Reshaping a nanobody against a DNA uptake protein

An aspartate sits amid the helices and lysines of our site on the target, a DNA uptake protein from Idiomarinaceae. Every structure and every change in binding here comes from computation, not measurement.

The target: MKFKMLPIVLASFIGFSAHAMPTVSPSPIALQAEAQTGVNINTASAQEIASALVGIGIKKAEKLIEVREQLGGFTEVEQLLDVKGIGLKTLEKNRSNIRLN

The starting nanobody: EVQLLESGGGEVQPGGSLRLSCAASGFTISSYAMSWYRQAPGKQREWVSYIGRSGYTDYAESVKGRFTISRDNAKNTLYLQMSSLRAEDTAVYYCAKDEGGYAGTKYEESADVWGQGTLVTVKP

Computed backbone of the complex, before any changes:
Amino acid sequence: MKFKMLPIVLASFIGFSAHAMPTVSPSPIALQAEAQTGVNINTASAQEIASALVGIGIKKAEKLIEVREQLGGFTEVEQLLDVKGIGLKTLEKNRSNIRLN
Amino acid sequence: EVQLLESGGGEVQPGGSLRLSCAASGFTISSYAMSWYRQAPGKQREWVSYIGRSGYTDYAESVKGRFTISRDNAKNTLYLQMSSLRAEDTAVYYCAKDEGGYAGTKYEESADVWGQGTLVTVKP
């Protein structure tokens, strides 16, 4: 789910599902984020990547972003193998927690 | 049979240029990551440059701005264009088929096929 969301949102459709909690009028993107697992590696910061992925600290996450920028975004999770410090074992440990959109 | 054959080494003056070639047979180079390594006499082999399946490229700090890795998929050949050569670049250069997680990672065993090497000598 690349960008698609929330800019969004207008107060109008939030109303009834949040009837008991109008003050938690989280944007529709925030609600969708709660329903999703994993980290979007095409939009996340280095800190978010390092926090979400096992075996990937802040320096590897910064390198991941450098690869992301040179490629213009990731289109396949296997492209993470181009990140120095990320091999097959690390990719497989994290595969279910990685989103591209 | 998977093979890699380096060529293009030789003697060159400081500041000069060489282009190394690595002809691959038995596999399609665009389906894999490829790397260049080098080993100077009496030293450990060190990583030089990387090109991934996606076309991402990376370089050791000592060669950044002077070396360029590339490949020609039609010729199934990897290249290393070397310029502004220095004495410390004298080494045997090897190409390698790399599965990702290359040199400098905790999974440094990613290269599984190596060429025989080509000697580059930078002399005054």

Numbering runs sequentially along each chain, without an antibody scheme. That aspartate is target D82, and the binder's CDR2 loop hydrogen-bonds to it through Y50 and S54. Nearby, binder Y56 lies against target V67, Q70 and D82, while CDR3 reaches target K84 and G85. We compare each mutant with the incumbent, the best design so far.

1. Is G52N/G104S predicted to bind worse than the starting design? Yes, worse. Binder G52 in CDR2 only grazes target D82, and G104 in CDR3 has no steady partner. The mutant cannot be placed reliably on the target, and we cannot divide the blame between its substitutions.

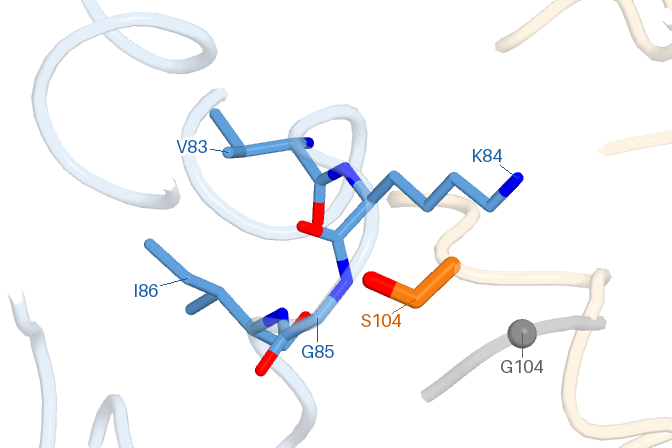
G104S is overlaid on the earlier pose, with the old residue gray, the new one orange, and target V83, K84, G85 and I86 blue. Here and below, any dashes link polar atoms that lie close in one sampled model; a bond that most other predictions lack is treated as absent in the text.

2. Would D58R hurt the binder's grip? Yes, it is expected to weaken binding. Binder D58 in CDR2 forms a salt bridge with target K63. Arginine would plausibly turn that attraction into repulsion, though the mutant gives no trustworthy structure to check.

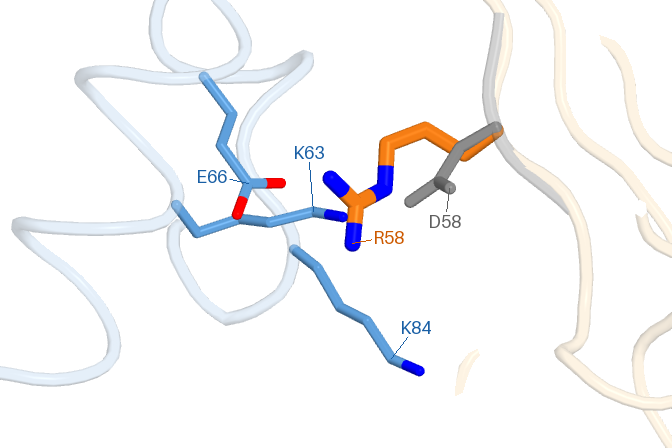
D58R is overlaid on the earlier pose beside target K63, E66 and K84.

3. Now S54G/G101T: gain, loss, or wash? A predicted loss. Binder S54 rests against target L71 and hydrogen-bonds to D82, while G101 in CDR3 brushes target L81. Losing the serine hydroxyl may matter, but so may adding threonine's bulk, and the mutant's placement is uncertain.

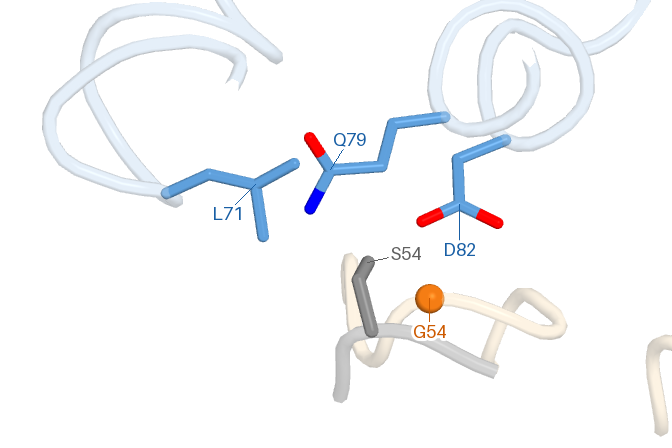
S54G is shown with target L71, Q79 and D82.

4. Is T105G a poorer binder than the incumbent? No, they are predicted to be comparable, so we keep the starting design. This CDR3 position gives up its contact with target G85, and the binder shifts. Its Y50 loses a hydrogen bond to target D82 as its R53 backbone gains one, perhaps an even trade.

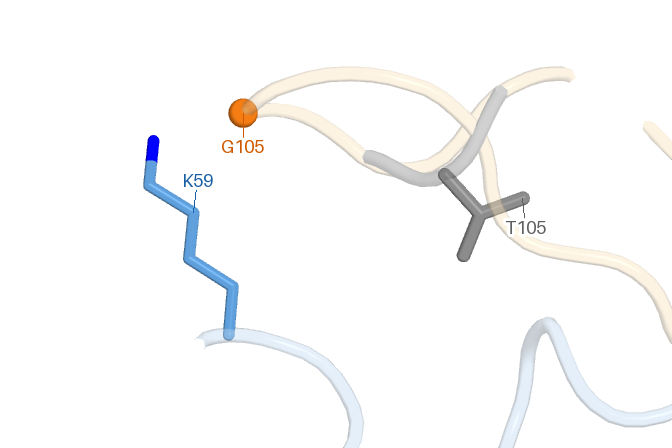
T105G appears near target K59, with the old binder laid onto the new pose.

5. Would Y102E loosen the binder's hold? No, it should improve it, and this mutant becomes the incumbent. The CDR3 tyrosine leans on target K84, whereas glutamate hydrogen-bonds to the backbone of G87, L88, K89 and T90, and to the T90 side chain. A helix begins there, and its exposed amides probably welcome a carboxylate. The binder also shifts: Y50 switches to target D82's backbone, the R53 backbone bonds to D82, S54 loses its side-chain bond there, and Y56 bonds to target E66.

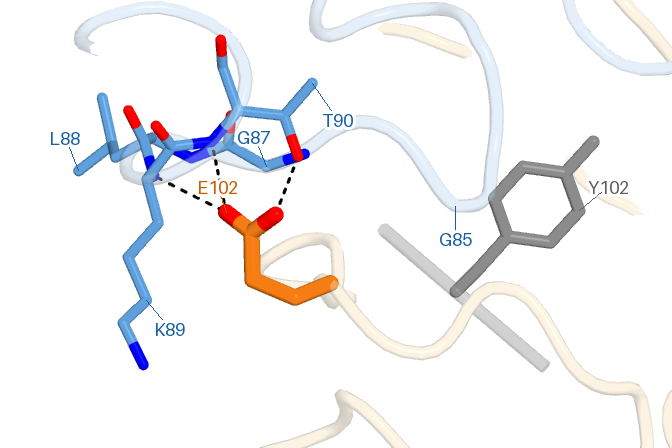
Y102E appears with target G87, L88, K89 and T90, the old binder laid onto the new pose.

6. Is S54F/T105P a gain, a loss, or a wash? A large predicted gain, and both substitutions carry forward. Binder F54 keeps serine's backbone bond to target D82 and extends its contact from Q79 to E78 and D82. P105 skims target K84, where threonine has no steady contact. A broader surface and a stiffer CDR3 could each help, but we cannot separate them.

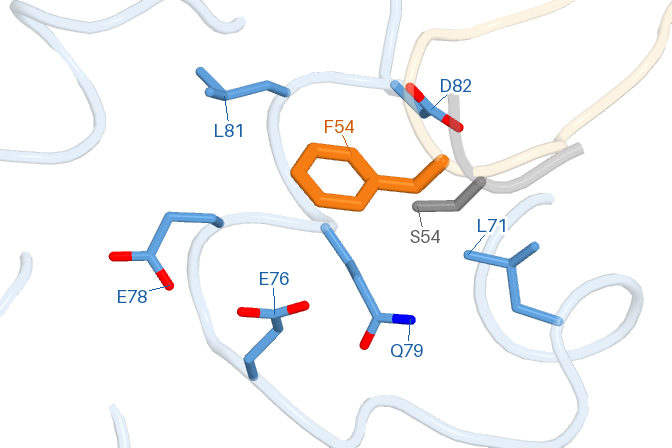
S54F is shown among target L71, E78, Q79 and D82.

7. Does G52E bind worse than the incumbent? Yes, far worse in the prediction. Where the binder's glycine hardly meets target D82, glutamate presses a like charge against it. Binder R53 gains a bond to target L81's backbone, but Y50 loses its bond to D82, and binder D98 its salt bridge to target K84. Crowding is a likely cause, with repulsion adding to it.

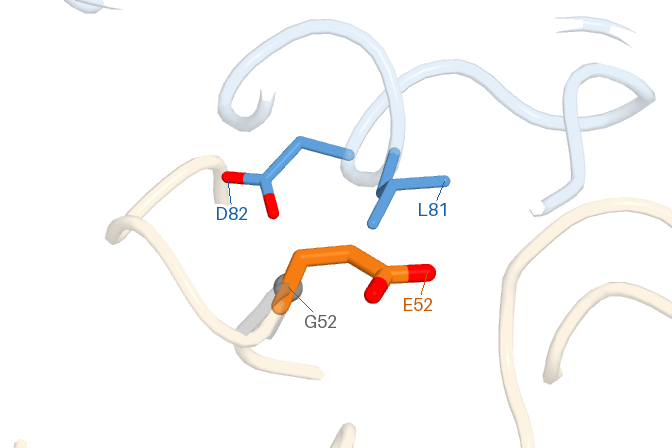
G52E is shown beside target L81 and D82.

8. Would A103G hurt the grip? No, modelled binding improves, and the substitution joins the incumbent. This CDR3 alanine only brushes target K84 and G85, whereas glycine's backbone hydrogen-bonds to K60 and to the backbone of G85. Binder Y56 also settles against target K63. Shedding the methyl group probably lets the loop fit closer.

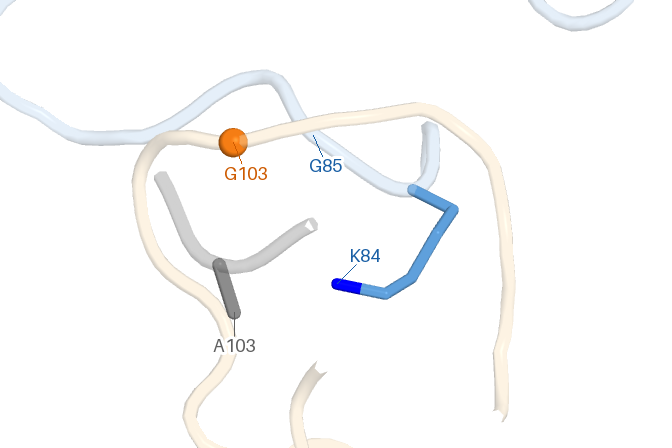
A103G is shown beside target K84 and G85.

9. What of E102Y: gain, loss, or wash? A computed loss. The restored tyrosine lies against target L88 but gives up glutamate's hydrogen bonds from G87 through T90, and binder G103 lets go of target K60. A new backbone bond between binder G101 and target G87 apparently cannot compensate.

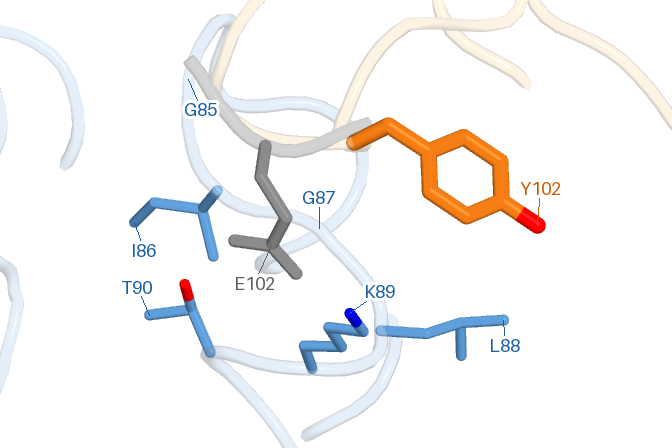
E102Y is shown along target G85 through T90.

10. Is Y107V worse at binding than the incumbent? Yes, it is predicted to be worse. The CDR3 tyrosine lies against target K84, which valine scarcely reaches. Binder Y50 picks up contact with that lysine, but the long lysine side chain seems to benefit from a ring at 107.

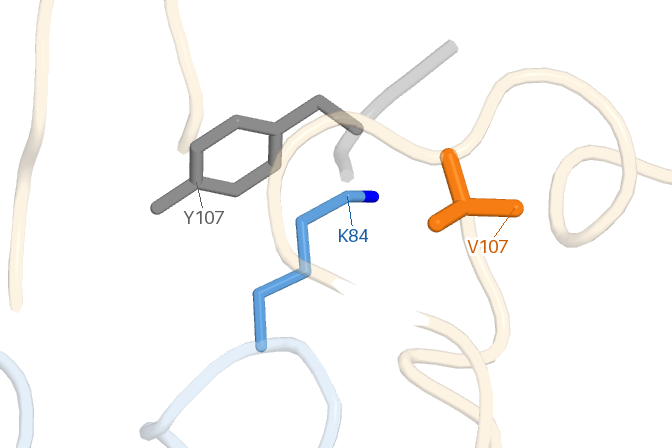
Y107V appears with target K84, the old binder laid onto the new pose.

11. Would G52N weaken the hold? Yes, predicted binding falls sharply, and no dependable arrangement of the complex emerges. Asparagine is neutral, so charge cannot be the whole problem beside target D82. Binder position 52 probably needs glycine's small size or backbone freedom.

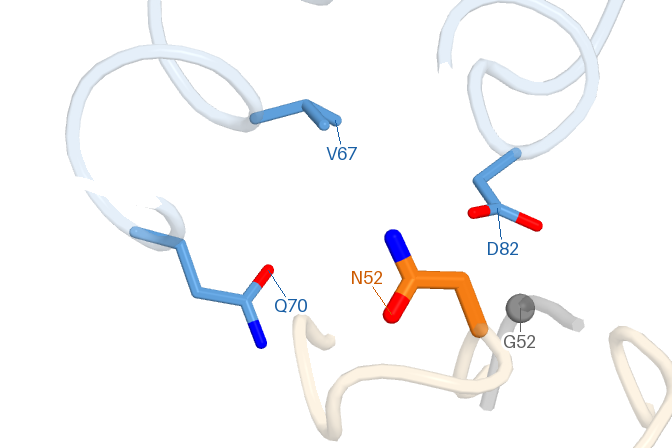
G52N is shown with target V67, Q70 and D82.

12. Take F54S/Y107R: gain, loss, or wash? A heavy predicted loss. Binder S54 hydrogen-bonds to target Q79 but lacks phenylalanine's contacts with E78 and D82, while R107 leaves target K84. The binder shifts, and its R53 and G55 backbones release D82, although R53 gains a salt bridge to target E76. Either lost ring could be responsible.

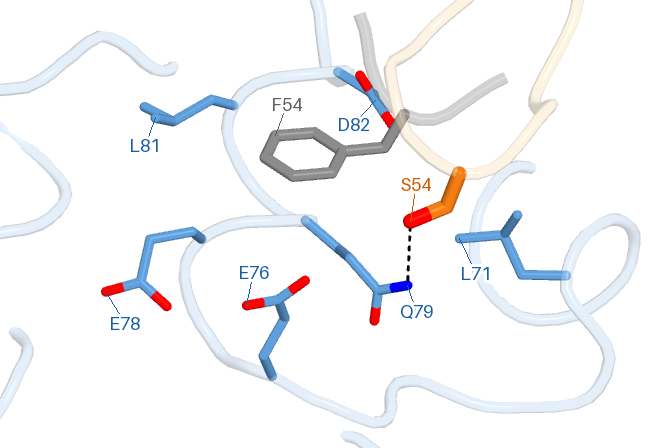
F54S is shown among target E76, E78, Q79 and D82.

13. Does Y56R/G104K bind less well than the incumbent? Yes, far less well by computation. Binder R56 forms a salt bridge with target E66 but loses tyrosine's contact with K63, and the K104 backbone bonds to target K60. The binder shifts, bringing its Y37 and W47 to target K84 while its G55 and T57 backbones release D82 and Q70. The new contacts seemingly do not repay the disturbance to CDR2.

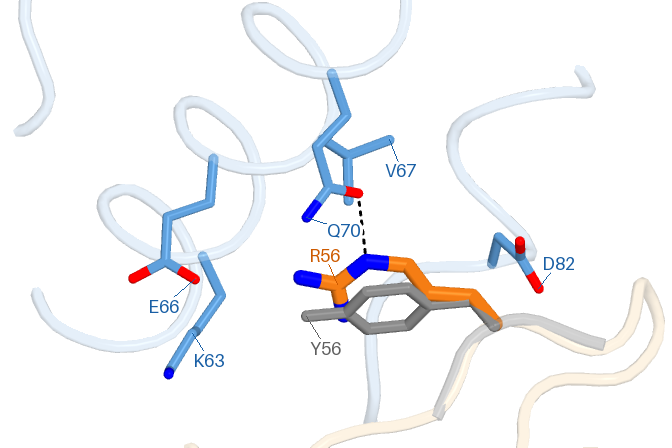
Y56R appears with target K63, E66, V67, Q70 and D82, the old binder laid onto the new pose.

14. Would G52Y/S110E hurt the grip? Yes, it is expected to weaken it greatly. Binder G52 sits by target D82, and S110 in CDR3 hydrogen-bonds to target K84. The mutant's contacts are too uncertain to read. Crowding at 52 would fit the earlier mutants, though S110E may contribute.

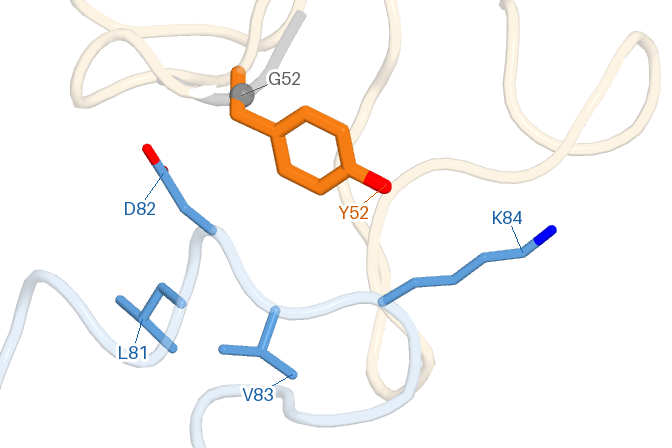
G52Y is shown beside target L81, D82, V83 and K84.

15. And Y56Q: gain, loss, or wash? A large predicted loss, with no reliable placement on the target. The binder's tyrosine spans target K63, V67, Q70 and D82 and hydrogen-bonds to E66. Glutamine can also make hydrogen bonds, but presumably cannot replace that broad ring.

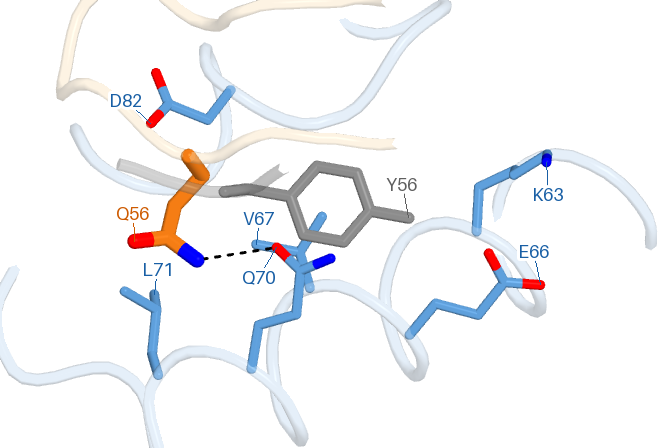
Y56Q is shown among target K63, E66, V67, Q70 and D82.

16. Is F54L/P105V a weaker binder than the incumbent? Yes, much weaker as modelled. Binder L54 keeps target Q79 and D82 but misses E78, V105 loses proline's faint contacts with target K59 and K84, and binder Y56 slips off target K63. Less surface or a looser loop may be responsible, though these modest changes hardly explain so large a drop.

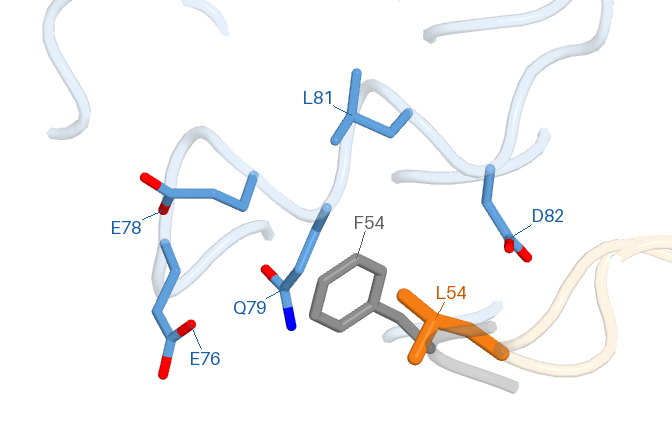
F54L is shown with target E78, Q79 and D82.

17. Would D98T loosen the hold? Yes, predicted binding suffers badly. Threonine removes this CDR3 position's salt bridge to target K84 and finds no steady partner. Binder S110 also releases K84, while G103 and Y56 lose target K60 and K63 respectively, suggesting that the bridge steadies the wider interface.

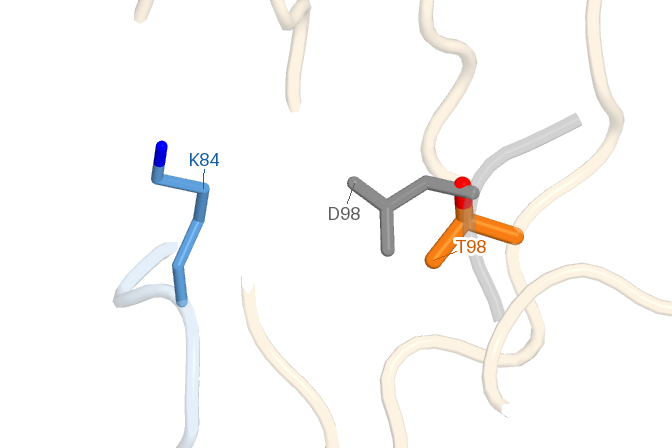
D98T is shown beside target K84.

The best design overall carries S54F/Y102E/A103G/T105P. It is predicted to bind far better than the start, with a confidently modelled interface.

Its sequence: EVQLLESGGGEVQPGGSLRLSCAASGFTISSYAMSWYRQAPGKQREWVSYIGRFGYTDYAESVKGRFTISRDNAKNTLYLQMSSLRAEDTAVYYCAKDEGGEGGPKYEESADVWGQGTLVTVKP

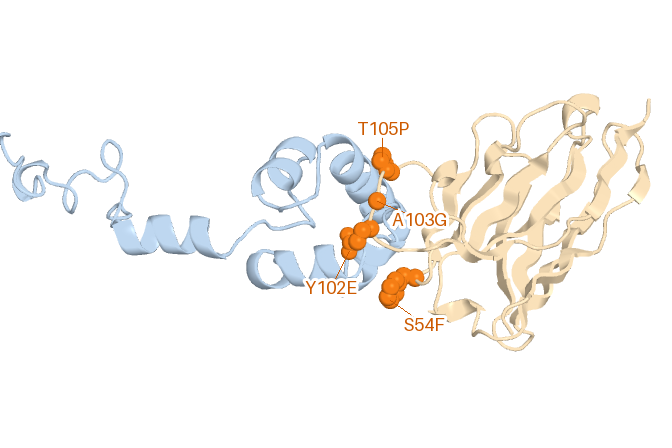
The final complex shows the target in pale blue and the binder in pale orange, with the side chains changed from the start as orange spheres.

So what does this target want? In CDR2, the predictions favor a binder backbone that hydrogen-bonds to target D82 from R53 through Y56, with glycine at 52, tyrosine at 56 across the neighboring helix, and aspartate at 58 facing target K63. They also favor phenylalanine at 54 together with proline at 105, though the separate contributions remain unknown.

In CDR3, they favor glutamate at 102 to cap the target helix beginning at L88, glycine at 103 for a close backbone fit, and aspartate at 98 and an aromatic ring at 107 around target K84. They argue against adding bulk at 52, reversing the charge at 58, removing the carboxylates at 98 or 102, and giving up the rings at 56 or 107.